# Recognition of N5-carboxyaminoimidazole ribonucleotide mutase by a helical minibinder

The starting design is a 73-residue minibinder that lays its first and third helices against a surface made mostly of loops on N5-carboxyaminoimidazole ribonucleotide mutase.

Target sequence: MKVHIIMGSKSDKHVADKAIEILEKFGVDYKVDVASAHRTPDKVREIVTNSDADVFIGIAGLSASLPGAIASYTHKPVIGVPVSGKLNLDAILSIVQMPPGIPVAAVGLDRGDNAALLAVEILALNSKDLLRKLEEYREEMRKEVGNV

Starting binder sequence: NEMREYFIEEAEEELGILKKIDDPKIKALYDELYAVYEEVKAKGDNITKEEVDDAKIKLDEISKKYYQWYLAQ

Computed backbone of the complex, before any changes:
């Protein structure tokens, strides 16, 4: 697969679905797994080390260490998606406050769609087809705004 | 209630992991999680959204303590 989506809980599925919708629109192969960094740290390690993905998306509600845990097991880009809830600031901070040498990119609360778009942008660096699809996607967005 | 079922699945997964570890701190986490798990099961379909949300927060707090122990090994 090209993109590997990992979510900490099935309760975050609605955010993962936003990412899946975008990846399918661009024809990008993906896999989805559920593993909590806190609850099942060995499962996260196993999933990441056995993955052949080029980009990881970590969807982190209450299990806010998940994107950082993914990043500790791979050199591939990791994109974190904080999930809205009672502890929104804690979710965002847990993704962006990484130690030196272990970067994680982040998008806004619940923006699984933007995480997928960023993953496509990374893949498009070596794919003229994906770059063309990104240009078409942005043109479609301009037309929708102009039609209001 | 899908959120109750997700909590039960996740709690059972962690209870299974904690049960296998012979450490007093981990046995205490097991007992704490088991109490929350049993309370959620006992309420059945009558459980409120707030009660499920509070149980998930407790599960996360217990999971964070386990993770800190795991990192220290």
């Amino acid at each position: 697969m090209k993109v590997h989506i990992i979510m900490g809980s099935k309760s975050d599925k609605h955010v993962a679905d936003k990412a899946i919708e975008i990846l399918e629109k661009f024809g990008v192969d993906y896999k989805v797994d559920v593993a909590s960094a806190h609850r099942t740290p060995d499962k996260v390690r196993e999933i990441v080390t056995n993955s052949d993905a080029d980009v990881f998306i970590g969807i982190a509600g209450l299990s806010a260490s998940l994107p950082g845990a993914i990043a500790s097991y791979t050199h591939k880009p990791v994109i974190g998606v904080p999930v809205s809830g009672k502890l929104n600031l804690d979710a965002i901070l847990s993704i962006v406050q990484m130690p030196p040498g272990i970067p994680v990119a982040a998008v806004g609360l619940d923006r699984g769609d933007n995480a997928a778009l960023l993953a496509v942008e990374i893949l498009a660096l070596n794919s003229k087809d994906l770059l063309r699809k990104l240009e078409e996607y942005r043109e479609e967005m301009r037309k929708e705004v102009g039609n209001v | 209630n899908e959120m109750r079922e997700y909590f039960i699945e996740e709690a059972e997964e962690e209870l299974g992991i904690l049960k296998k570890i012979d450490d007093p701190k981990i046995k205490a986490l097991y007992d704490e999680l088991y109490a929350v798990y049993e309370e959620v099961k006992a309420k059945g379909d009558n459980i409120t959204k707030e009660e499920v949300d509070d149980a998930k927060i407790k599960l996360d707090e217990i999971s964070k303590k386990y993770y800190q122990w795991y990192l220290a090994q």

On binder helix 1, M3, Y6 and E9 meet target K10 and S11, while E10, E13 and E14 gather around target R39. On helix 3, D54 and I57 engage target K86, and D60, S63 and K64 border target H38. Farther along, binder Y67 and Y70 cover target H38, P41 and D42.

All structures and effects described here are computed predictions rather than measurements. Each variant is compared with the parent sequence, meaning the best design up to that point.

## D60E

Introducing D60E into the binder lowers its predicted affinity. D60 hydrogen-bonds to target H38 and rests against L62, whereas the variant cannot be placed reliably. Glutamate keeps the charge, so its extra methylene may be hard to accommodate in this sequence.

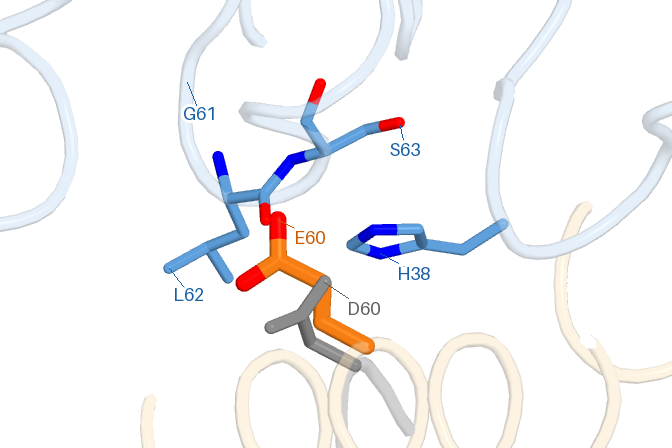
D60E overlaid on the parent pose near target H38, L62 and S63, with the old side chain gray, the new one orange and target residues blue. Dashes in these pictures mark polar contacts in a single prediction; only those that persist from model to model count as bonds in the text.

## K56W

Variant K56W is predicted to be a poorer binder. K56 only grazes target S9, S11 and L62, and with tryptophan no dependable binding mode emerges. There is little contact to lose, which suggests that the bulky ring is itself the difficulty.

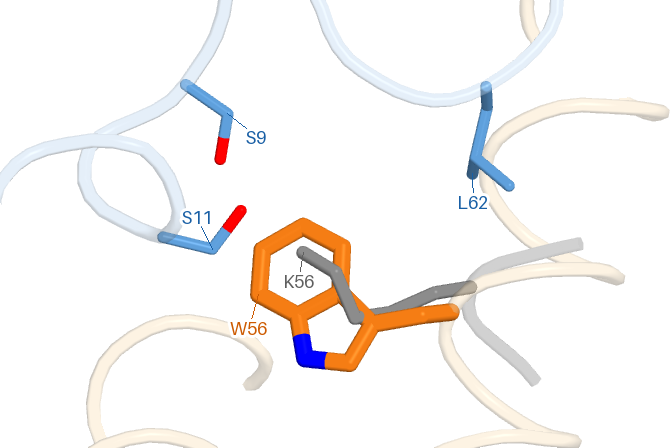
K56W beside target S9, S11 and L62.

## E10T

In summary, E10T is a predicted setback. Binder E10 hydrogen-bonds to target S9 and lies against R39, forming a salt bridge. Threonine is short and neutral, and its inability to pair with arginine may explain why the variant's position is uncertain.

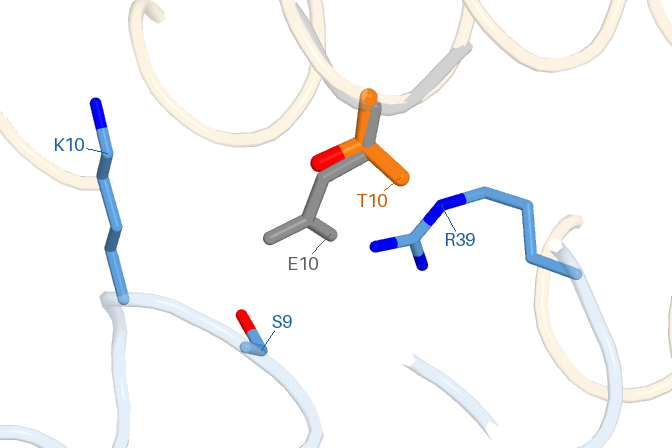
E10T overlaid on the parent pose, with target S9, K10 and R39.

## Y6Q

With Y6Q, the binder is expected to grip the target less well. The tyrosine ring lies across target K10 and S11, while glutamine yields no convincing complex. A flexible amide is probably a poor replacement for that broad, flat surface.

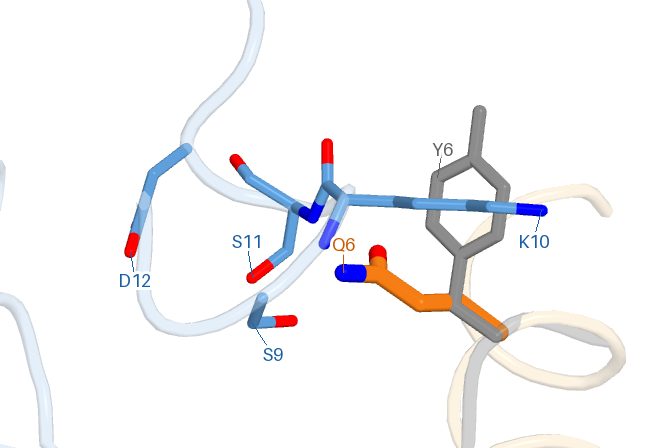
Y6Q superimposed on the parent pose, near target S9 through D12.

## D53A

Relative to the parent sequence, D53A seems to leave predicted complex formation unaffected. Aspartate and alanine both merely brush target K86, so this carboxylate apparently adds little. The substitution is not kept.

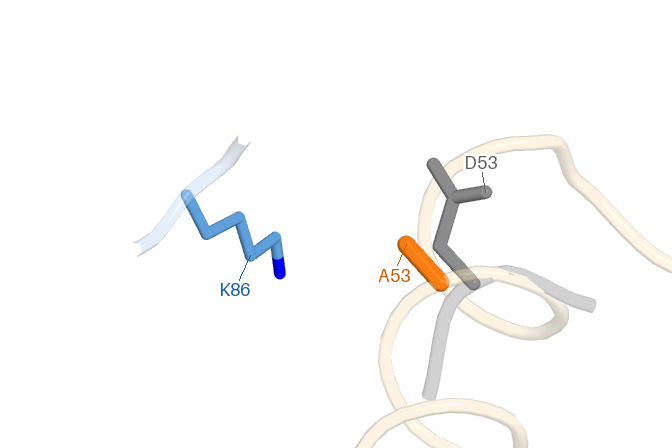
D53A next to target K86.

## E14R

The predicted effect of E14R is weaker binding. Binder E14 rests against target R39, and the variant has no well-defined placement. Reversing the charge would put one arginine beside another, making repulsion a plausible cause.

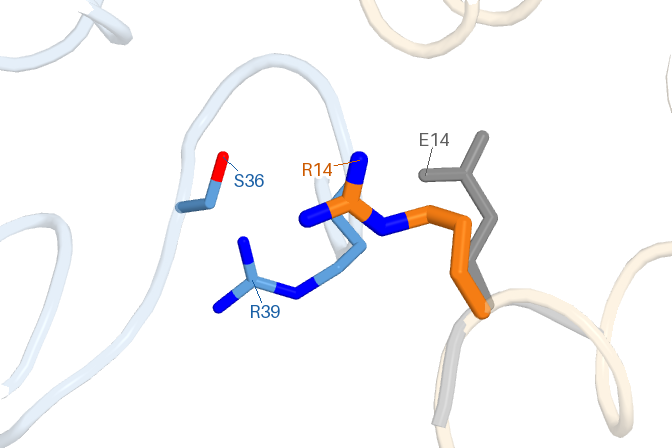
E14R overlaid on the parent pose, with target S36 and R39.

## Y6F

Introducing Y6F leaves predicted affinity essentially unchanged. Phenylalanine covers target K10 and S11 as tyrosine does. Taken with Y6Q, this suggests that the ring matters and the hydroxyl is dispensable. The parent sequence retains Y6.

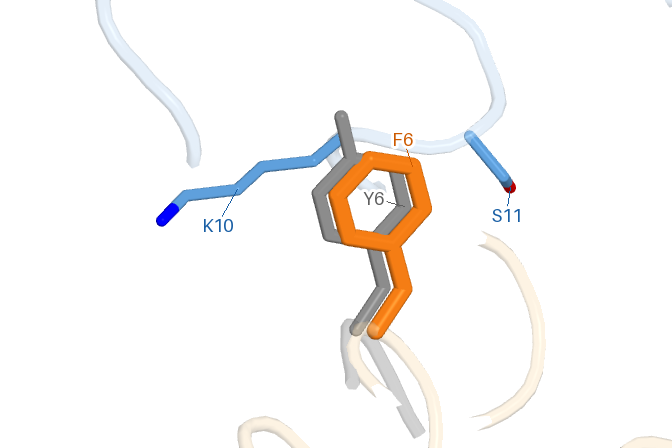
Y6F with target K10 and S11.

## Y70R

Variant Y70R behaves in the prediction as a compromised binder. Y70 lies against target P41 and D42 and hydrogen-bonds to the latter. Arginine could in principle pair with that aspartate, but no reliable complex results, perhaps because the proline is better matched by an aromatic face.

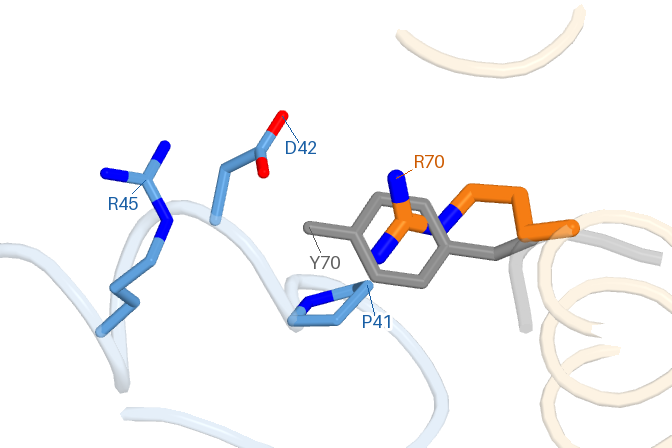
Y70R superimposed on the parent pose, near target P41, D42 and R45.

## E10Y

E10Y amounts to a computed setback. The glutamate's bonds to target S9 and R39 give way to an uncertain binding mode. A large neutral residue has now failed here as well as a small one, pointing to the missing carboxylate as the shared cause.

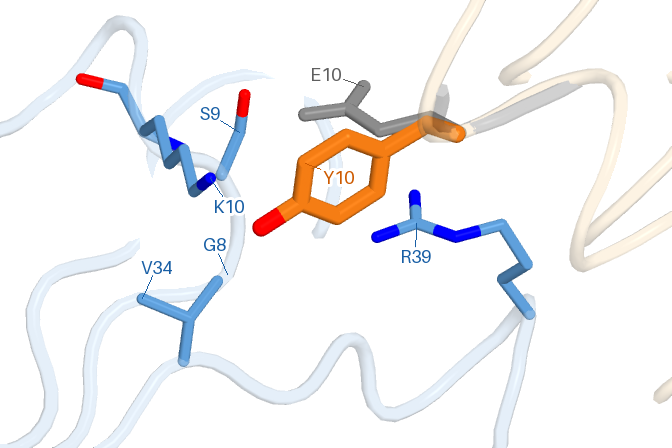
E10Y overlaid on the parent pose, among target S9, K10, V34 and R39.

## E10D

With E10D, the binder is predicted to grip the target far better. Aspartate preserves the hydrogen bond to target S9, along with the packing and salt bridge to R39. Elsewhere, binder S63 loses its packing against target H38.

These contacts do not explain so large a gain. Possibly the shorter, less flexible side chain holds the same partners in better geometry. E10D enters the parent sequence.

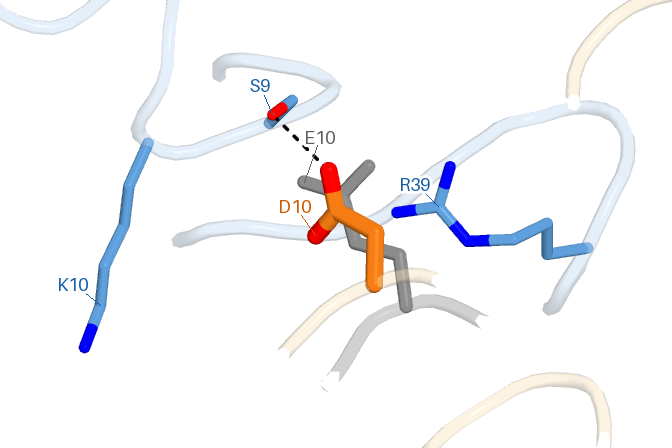
E10D with target S9, K10 and R39.

## Y67N

Relative to the new parent sequence, Y67N strongly disfavors predicted complex formation. Y67 spans target H38 and P41, both good partners for an aromatic ring. Asparagine is probably too small and polar to do the same, and the variant finds no credible position.

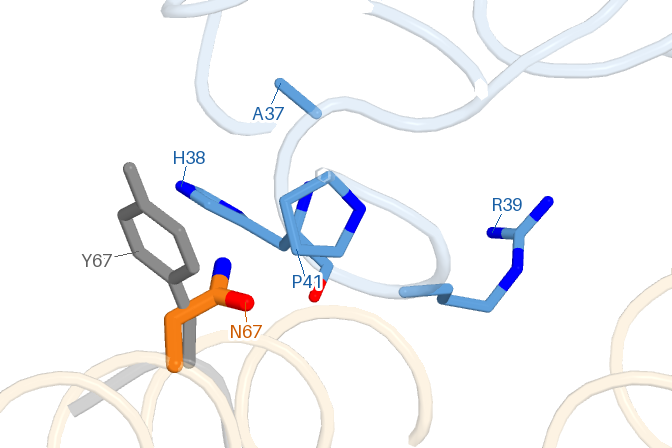
Y67N superimposed on the parent pose, with target A37, H38, R39 and P41.

## K56V

The expected effect of K56V is that binding weakens. In the current parent sequence, K56 hydrogen-bonds to target S11; valine cannot, and only skims target L62. Since tryptophan also fares poorly, the site may suit a slender, flexible chain with a polar tip.

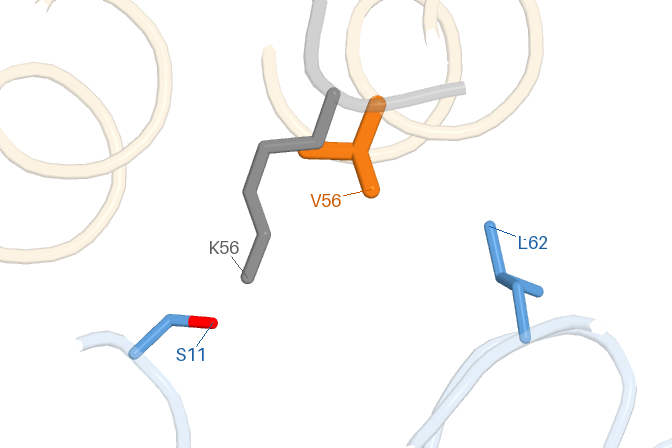
K56V near target S11 and L62.

## D10G

Introducing D10G sharply reduces predicted affinity. Glycine removes the side chain that links target S9 and R39, and the complex is no longer well defined. It may also loosen the helix, but loss of the carboxylate is what it shares with threonine and tyrosine at this position.

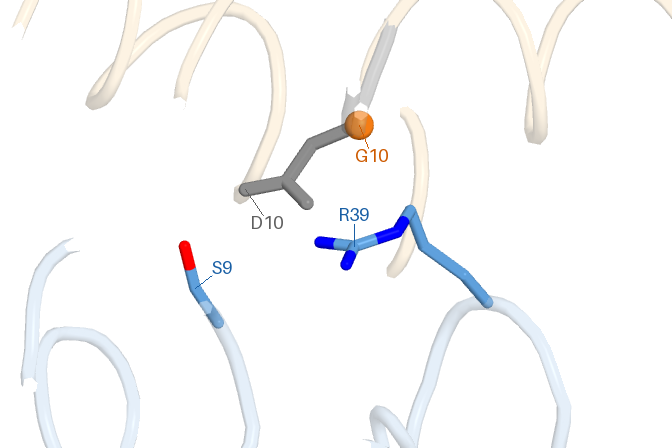
D10G overlaid on the parent pose, with target S9 and R39.

## D60E in the E10D background

Variant D60E now behaves as an improved binder in the prediction. In this parent sequence, D60 touches target L62 and S63 but lacks its original hydrogen bond to H38. Glutamate keeps the packing and hydrogen-bonds to both H38 and S63 of the target. Binder K56 also settles against target L62, and binder S63 regains target H38.

The same substitution is unfavorable in the starting design, and only E10D separates the two backgrounds. That change may shift the binder enough to make a longer reach useful. D60E is carried forward.

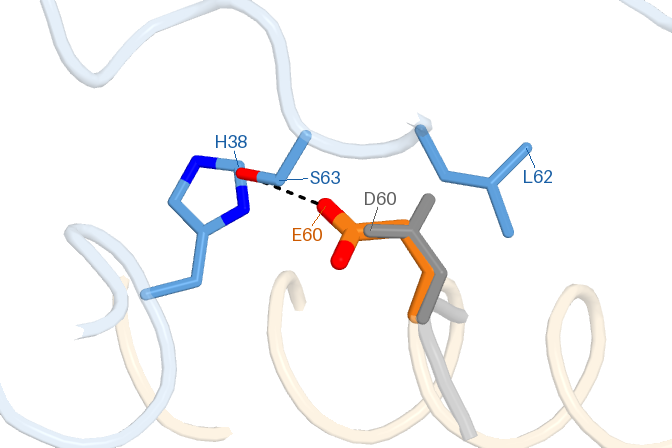
D60E with target H38, L62 and S63.

## Y66R

On balance, Y66R is a predicted setback. Y66 makes only glancing contact with target H38, R39 and P41. Arginine hydrogen-bonds to the backbone of H38 and R39, and binder E13 and S63 gain packing against R39. However, binder Y70 loses its hold on target P41 and D42, hydrogen bond included. That loss appears to outweigh the additions.

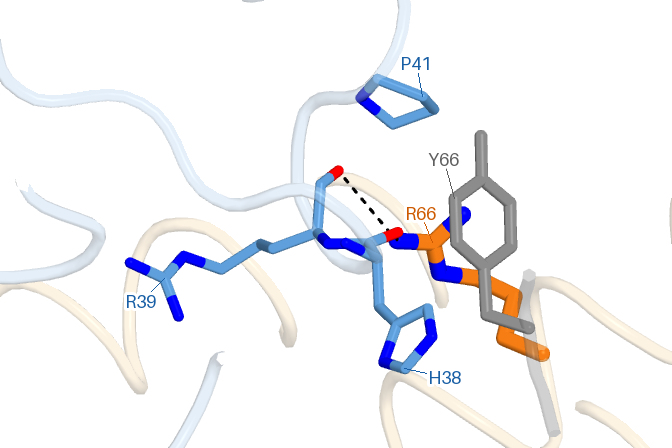
Y66R beside target H38, R39 and P41.

## E14L

With E14L, the modelled grip on the target improves. Both side chains lie against target R39, while binder S63 again loses its packing with target H38. E14 forms no salt bridge, so leucine may offer a better surface for the arginine's hydrocarbon stem, without the positive charge of E14R. E14L joins the parent sequence.

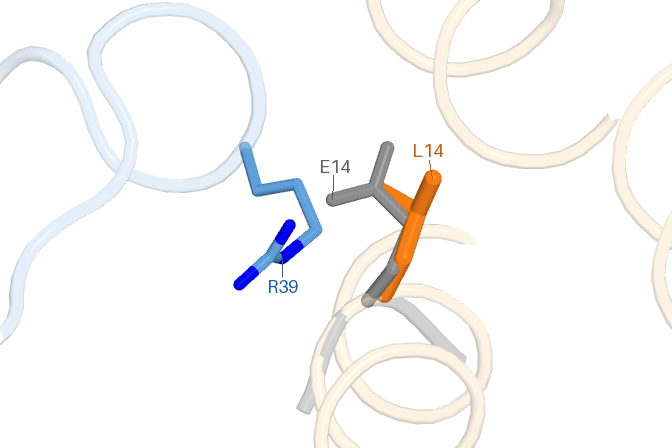
E14L alongside target R39.

## S63Y

Relative to the parent sequence, S63Y is predicted to disfavor complex formation severely. Binder S63 is only in marginal contact with target H38 and R39, and the tyrosine variant cannot be positioned with confidence. The likely reason is too little room for a ring so close to the target loop.

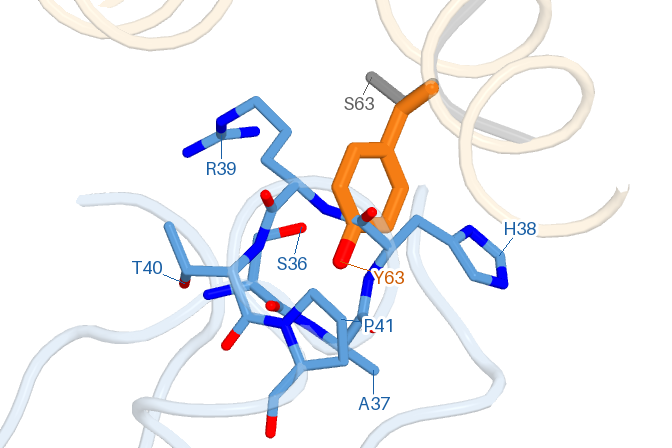
Binder S63Y overlaid on the parent pose, near target S36 through P41.

## M3Q

The computed effect of M3Q is that binding becomes neither stronger nor weaker. Glutamine keeps methionine's contact with target S11 and adds a hydrogen bond to its backbone. Packing is lost between binder K56 and target L62, and between binder Y70 and target D42, perhaps offsetting the new bond. M3 stays.

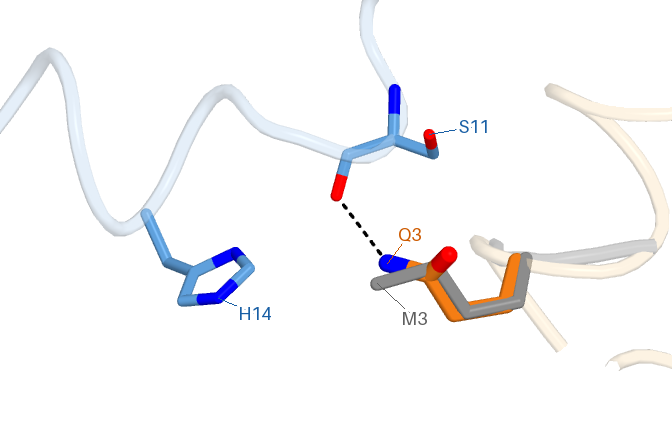
M3Q with target S11 and H14.

## The final design: E10D/E14L/D60E

The best design carries E10D/E14L/D60E. Its interface is modelled with confidence, and it is predicted to bind far better than the starting design.

Final binder sequence: NEMREYFIEDAEELLGILKKIDDPKIKALYDELYAVYEEVKAKGDNITKEEVDDAKIKLEEISKKYYQWYLAQ

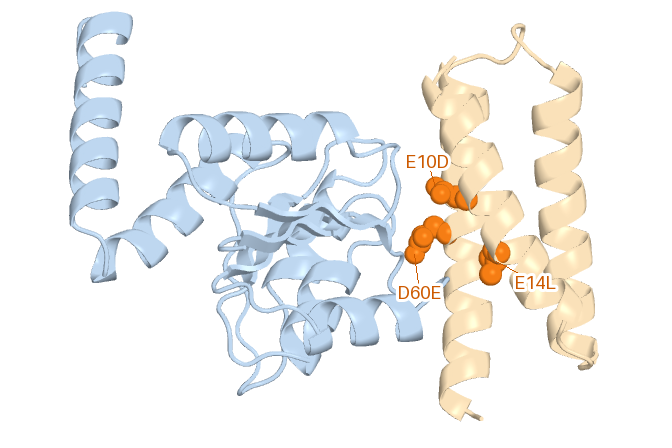
The final complex, with the target pale blue, the binder pale orange and the E10D/E14L/D60E side chains as orange spheres.

## What this target wants from a binder

On helix 1, the predictions favor a carboxylate at position 10, preferably aspartate, linking target S9 and R39. Binder E13 also pairs with R39, while position 14 does better with leucine than with either charged residue tried. Position 6 favors an aromatic ring over target K10 and S11.

On helix 3, the predictions favor tyrosines at 67 and 70 to cover target H38, P41 and D42, and lysine at 56. Glutamate at 60 reaches target H38 and S63, but is preferred only once binder D10 is present. Binder E9 and D54 maintain salt bridges to target K10 and K86, respectively, though their importance is untested. Positions 3 and 53 tolerate the substitutions tried.

The changes predicted to do harm are neutral residues at binder position 10, arginine at 14, bulky rings at 56 or 63, valine at 56, and loss of the rings at 6, 67 or 70. New hydrogen bonds are also best avoided when they come at the expense of an established aromatic contact, as with arginine at 66.